# Substitutions in a minibinder against a bacterial microcompartment protein

The target was a bacterial microcompartment domain-containing protein from Bacillota: MSSKAIGCLEVLGLSVALDAMDKACKGSDIKILGIDCNNPSEGDKAKIPNVFQVKFEGDVSSVKDALEIAKATALKYIDEKDILTHMISRKASEIDSILKLGKFKMK

The starting design was an 85-residue minibinder with three helices: NSELEELADLADEYQEAFIQEFLPLARRRGRRGGEDPPREELFDVLFAGERRAAKAMISGDEARAERELERAYSRALRKLKREYQ

Folding the sequences together gives this model.
């Protein structure tokens, strides 16, 4: 029985987040859980103002592949220093609580 | 930077509307009988519009910032519905 994981991608700009999410979803077997938005960081006049976090789940290998695809896609738009990727191994009850948080979710 | 925070507030409704239409499509595979049109144009339209709106907001032109957001998201939404439905 394979373990599930949560992938987290943090980038600047909704368009970057959506392109990365779309490519990751097409390139690996993951389920999009939702998108969160935070206030922009100070001082970057040339950048998109909003920080977006995309969360998705799948098998560990699928999530790892998705994060690689998402990072490669985001590099089209922004510098590597503005791209954060993270994977969290699944614990069933804790993951369900985390999935209910956030501003924009799949229904 | 307070101008970018104001831009984020201004953009919230446009972003939410687009996300609600886009998320269900992001999980779909290509259409039966063909592949989806290239999505790069969709995201490029949004990226360019967001950058123009940020420039306008930083220069103090909130009205132009909103026009750039509305134009970009409207164009992207029409393209999404026409080409990816």
């Amino acid at each position: 029985m394979s373990s599930k994981a949560i992938g987290c991608l943090e980038v600047l700009g909704l368009s970057v987040a959506l392109d990365a999410m779309d490519k990751a979803c097409k390139g690996s077997d993951i389920k999009i859980l939702g998108i969160d938005c935070n206030n922009p960081s100070e001082g970057d006049k040339a950048k998109i103002p909003n920080v977006f976090q995309v969360k998705f789940e799948g098998d560990v290998s699928s999530v790892k592949d998705a994060l690689e695809i998402a990072k490669a896609t985001a590099l089209k738009y922004i510098d590597e220093k503005d791209i954060l990727t993270h994977m969290i191994s699944r614990k069933a009850s804790e993951i369900d609580s985390i999935l209910k948080l956030g501003k924009f979710k799949m229904k | 930077n307070s101008e970018l925070e104001e831009l984020a507030d201004l953009a919230d409704e446009y972003q939410e509307a687009f996300i609600q239409e886009f998320l269900p499509l992001a999980r779909r595979r290509g259409r039966r009988g063909g592949e989806d049109p290239p999505r790069e144009e969709l995201f490029d339209v949004l990226f360019a519009g967001e950058r123009r709106a940020a420039k306008a907001m930083i220069s103090g032109d909130e009205a132009r910032a909103e026009r750039e957001l509305e134009r970009a998201y409207s164009r992207a939404l029409r393209k999404l519905k026409r080409e990816y439905q």

All structures and binding outcomes here came from computational prediction, and none was measured in an experiment.

The site on the target combined hydrophobic residues, including L14, L18 and M21 on a helix and I35 and F52 on strands, with the charged D19, D22, K23 and K26. The binder met it mainly through its first two helices and the loop between them. Each step was compared with the working design, meaning the best one up to that point.

## Step 1: P38L

Replacing P38 in the binder's loop with leucine ranked worse. The proline had no consistent target contact, yet the variant could not be placed reliably on the target. Proline restricts the backbone, so it may have helped position its neighbour R39 against target D22.

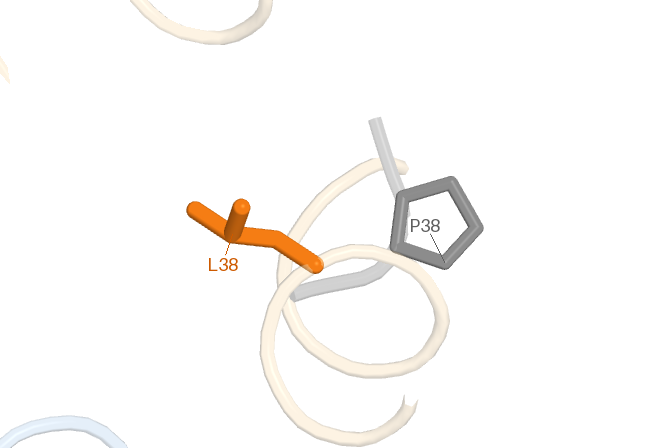
P38L overlaid on the earlier pose, with the old side chain gray and the new one orange; target residues, blue elsewhere, are too distant to appear. Each close-up shows one of several predicted models, with close polar atoms joined by dashes; the text follows the consensus of the predictions, so the two can differ.

## Step 2: Y73M

With Y73M in the third helix, the modelled interaction got weaker. The tyrosine had rested against target L14, whereas methionine left the binding pose uncertain. A flexible chain was perhaps a poor replacement for a broad, rigid ring.

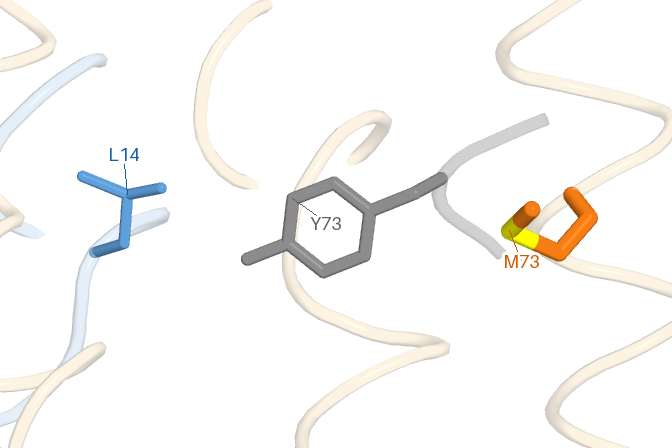
Y73M overlaid on the earlier pose, beside target L14.

## Step 3: F47S

F47S, in the second helix, was expected to reduce affinity. Phenylalanine had nestled against target V16, I48 and Y77, and no dependable pose emerged with serine. The small, polar side chain probably left that patch uncovered.

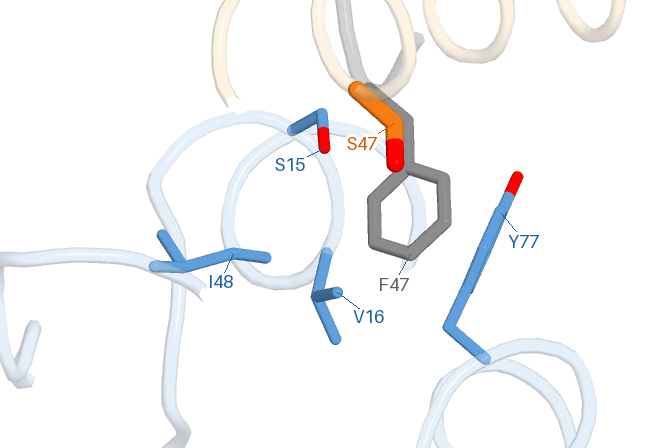
F47S with target S15, V16, I48 and Y77.

## Step 4: R28K

The loop substitution R28K ranked about the same and was not kept. Neither positively charged residue engaged the target consistently. Binder L23 lost its contact with target I35, and binder E40 its salt bridge to target K23, at no evident net cost.

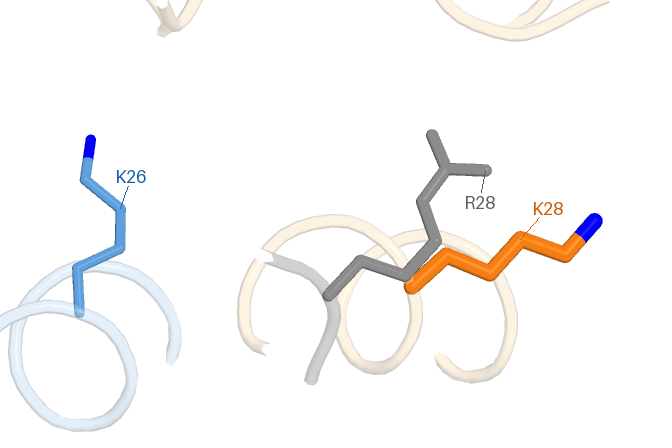
R28K near target K26.

## Step 5: F43Q

Putting glutamine in place of F43, in the second helix, weakened the modelled interaction. The ring had lain across target L18, D19 and D22, and without it the binder's placement became doubtful. A polar amide presumably covered the leucine and the aspartates' carbon atoms less well.

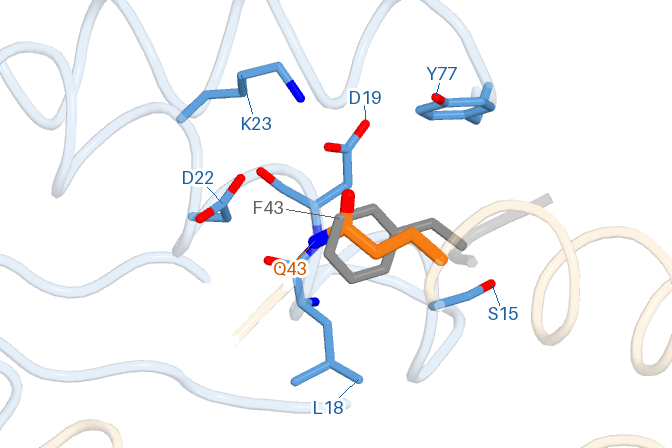
F43Q with nearby target residues, including L18, D19 and D22.

## Step 6: L25R

L25R in the first helix ranked worse. Leucine had made no regular contact with the target, and the arginine variant had no trustworthy pose, so the contacts did not explain the decline.

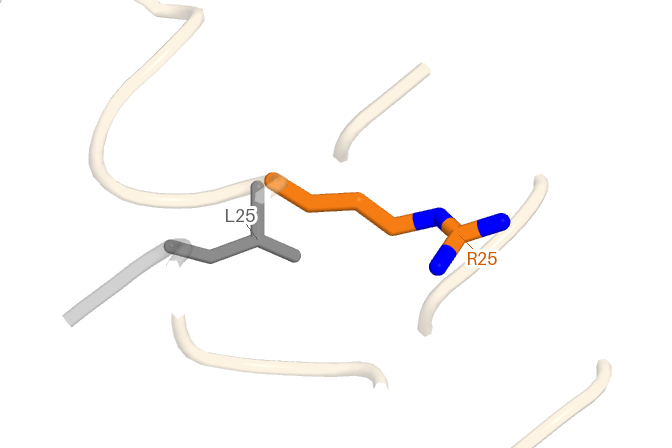
L25R overlaid on the earlier pose, with no target residue near enough to draw.

## Step 7: P24V

Predicted affinity fell when P24, also in the first helix, became valine. Proline had only grazed target M106, but its replacement left the pose unresolved. Its contribution may have been to the shape of the helix.

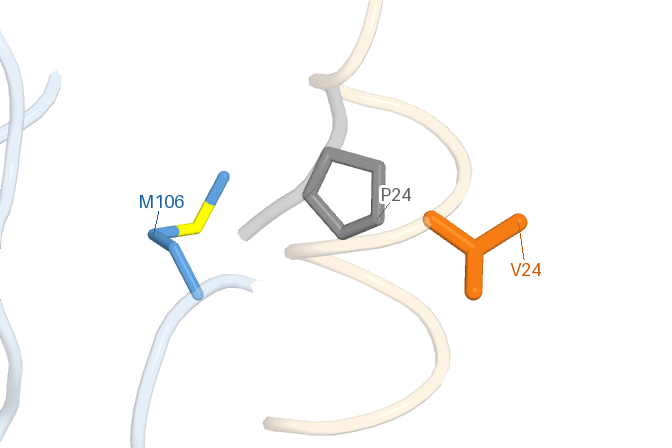
P24V beside target M106.

## Step 8: A26H

A26H left the ranking essentially unchanged and was not carried forward. In the first helix, histidine pressed against target M21 and C25, which alanine had scarcely reached. Binder L23 traded target M21 for F104, binder R27 met target K107, and binder E40 formed a salt bridge with target K76. Extra contacts alone did not make a better design.

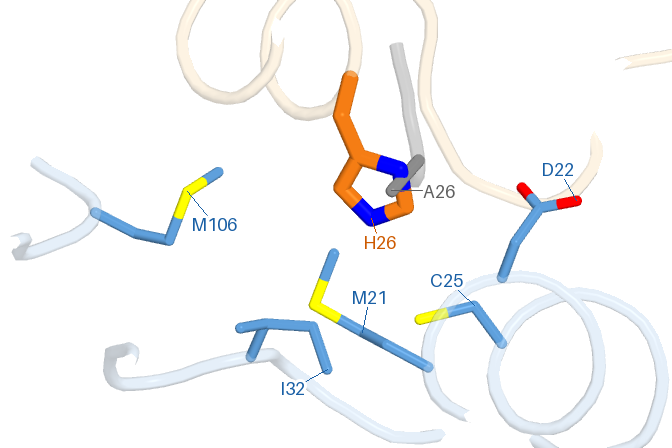
A26H with target M21, D22, C25, I32 and M106.

## Step 9: E70R

E70R, a charge reversal in the third helix, ranked far better and became the working design. Neither glutamate nor arginine held a steady contact with the target, but the binder shifted. Its Q15 moved from target L14 to C37, its I19 gained target I35, and its E50 gained target G13. Binder L7 left target P49, and the salt bridge from binder D12 to target K103 disappeared.

The benefit therefore seemed indirect. Altered charge interactions within the binder might have favored the new pose, though the contacts did not establish a cause.

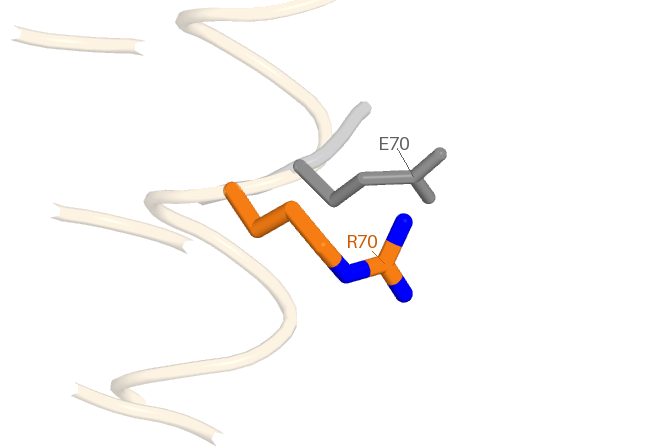
E70R with the old binder overlaid on the new pose and no target residue close enough to show.

## Step 10: Q15W

Added on top of E70R, Q15W made the modelled interaction weaker. This first-helix glutamine had touched target C37 and F52; tryptophan kept F52 and reached target L14 and I35 instead of C37. The pose moved, bringing binder L23 to target I32 and binder F47 to target S15, while separating binder I19 from target L14 and binder E66 from target I48. The bulky ring may have disturbed a better overall fit.

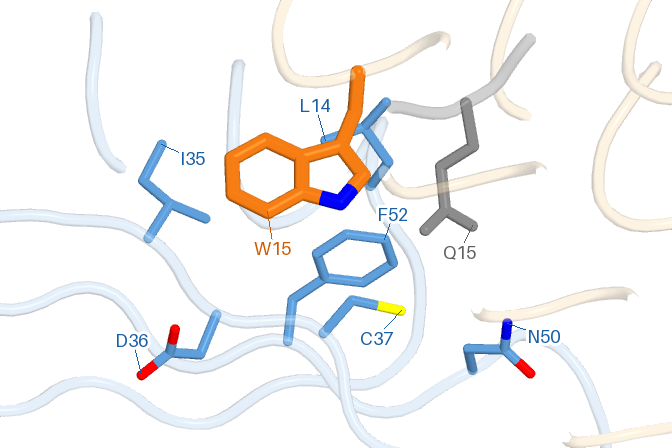
Q15W among target L14, I35, D36, C37, N50 and F52.

## Step 11: R39E

The loop substitution R39E was expected to reduce affinity sharply. Arginine had leaned on target D22 and formed a salt bridge with it, despite the positive target K26 nearby. Glutamate gave no reliable pose. Any attraction to K26 was probably outweighed by losing the bridge and putting two acids together.

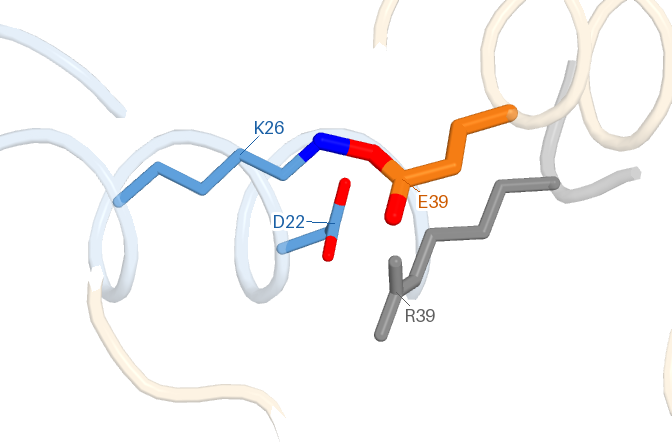
R39E with target D22 and K26.

## Step 12: R28K

R28K, now in the design carrying E70R, ranked far worse. Arginine had only brushed target K26, and with lysine the binder's position was uncertain. So light a contact hardly explained the drop, but the contrast with step 4 showed that a substitution tolerated in one design could be costly in a close relative.

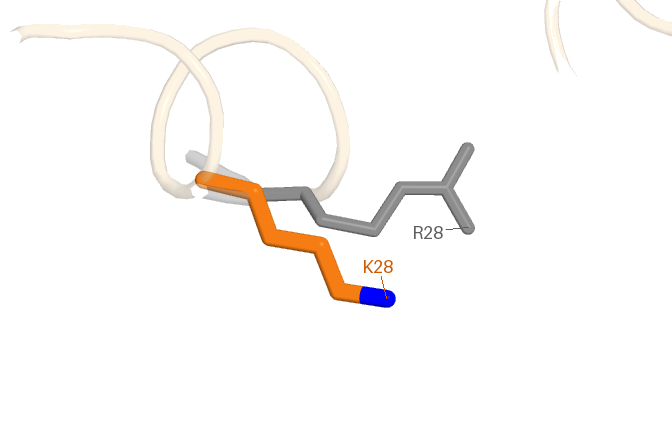
R28K, with no target residue within drawing distance.

## Step 13: F43H

The modelled interaction became much weaker with F43H. Phenylalanine had covered target L18 and D19, while the histidine variant could not be placed with confidence. Together with F43Q, this suggested that the position needed a large hydrophobic surface, which a smaller, polar ring did not supply.

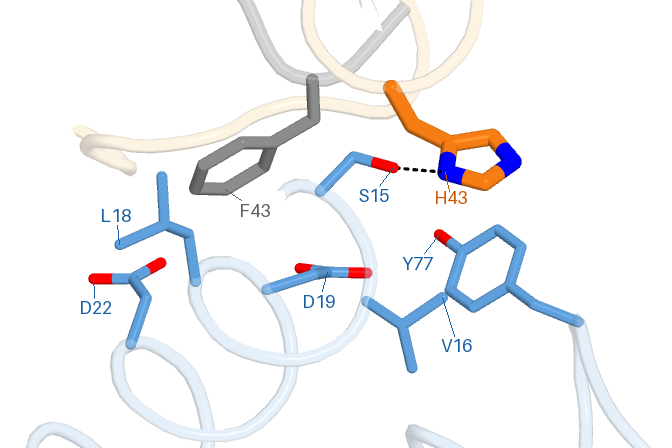
F43H with surrounding target residues, including L18, D19 and D22.

## Step 14: L69F

Changing L69 in the third helix to phenylalanine ranked far worse. Both side chains touched target I48, but binder Q15 slipped from target C37 back to L14, binder I19 lost target I35, and binder E50 lost target G13. These were the very contacts gained with E70R, so the larger ring may have undone that arrangement.

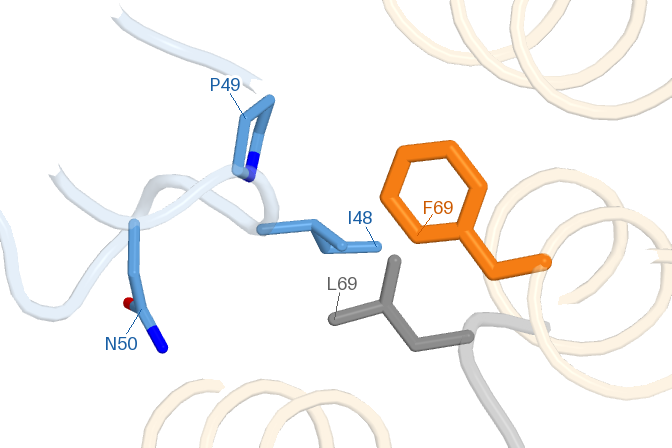
L69F beside target I48, P49 and N50.

## Step 15: F18V

F18V in the first helix was expected to enhance affinity, and it joined E70R in the working design. Phenylalanine had contacted target L14 and L18, whereas valine kept only L14. Binder E66 also lost target I48. The lost contacts did not explain the gain, though a smaller hydrophobic residue may have let its neighbours settle more comfortably.

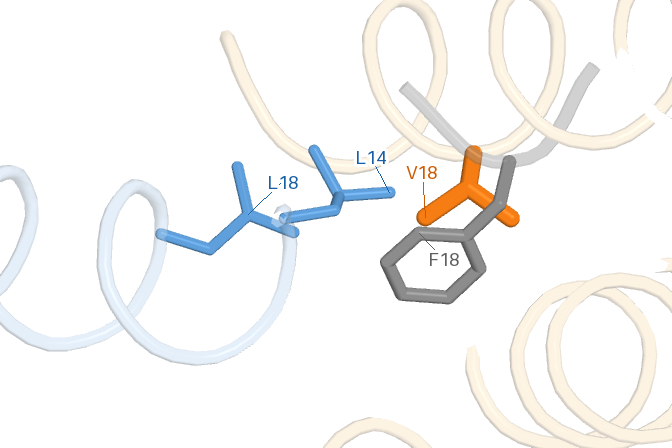
F18V with target L14 and L18.

## Step 16: M57L

M57L, in the second helix, ranked worse. Methionine had lain against target K45; leucine met target I48 instead, and binder E16 lost its contact with target F104. The longer, unbranched methionine possibly fitted better along the lysine's hydrocarbon stem.

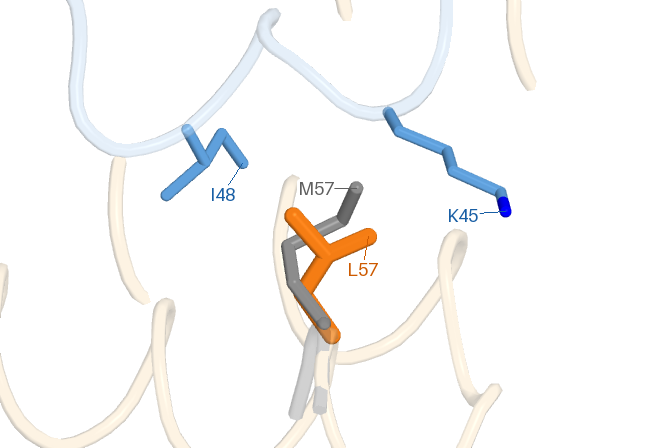
M57L near target K45 and I48.

## Step 17: F47H

F47H made little difference to predicted affinity, so the working design kept phenylalanine. Histidine retained the contact with target Y77 but gave up target S15. Since serine had ranked worse here, albeit in the starting design, a ring against Y77 may have been the useful feature.

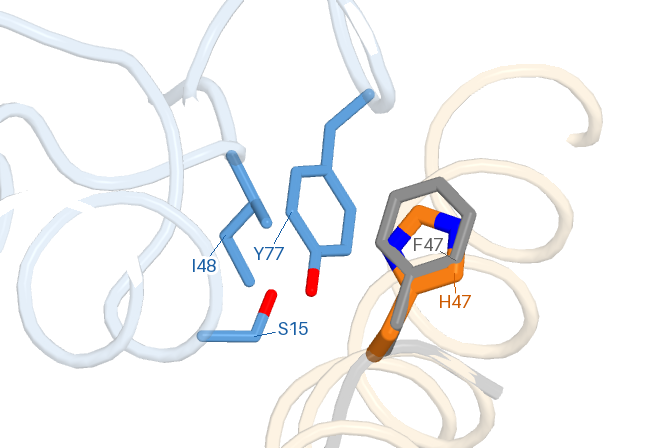
F47H with target S15, I48 and Y77.

## The resulting design

The best design overall carried E70R and F18V, ranked far better than the start and had a confidently predicted interface.

Its sequence was: NSELEELADLADEYQEAVIQEFLPLARRRGRRGGEDPPREELFDVLFAGERRAAKAMISGDEARAERELRRAYSRALRKLKREYQ

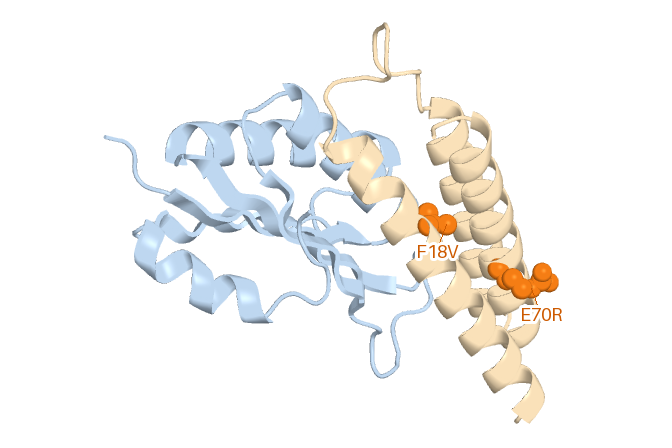
The final complex, with the target pale blue, the binder pale orange and the side chains changed by F18V and E70R as orange spheres.

## What this target wants from a binder

The predictions favored hydrophobic cover for target L14, L18 and M21, supplied by binder V18, I19, F22, L23, F43 and Y73. Among the side chains tried, binder position 43 preferred phenylalanine, 73 tyrosine, 57 methionine and 18 the smaller valine. Position 47 accepted either phenylalanine or histidine against target Y77.

Around that patch, they favored complementary polar groups. Binder R39 paired with target D22, and reversing its charge was very costly. The final model also had untested salt bridges from binder D36, E40 and E62 to target K26, K23 and K45, respectively. Binder Q15 hydrogen-bonded to target N50, binder E50 to target S15, and backbone around the end of the binder's first helix to target K26.

The predictions argued against extra bulk at binder positions 15 and 69, polar replacements at 43, serine at 47, and casual changes to P24, L25, R28 or P38. They strongly favored arginine at binder position 70, which had no steady target contact and apparently helped by changing how the rest of the binder sat.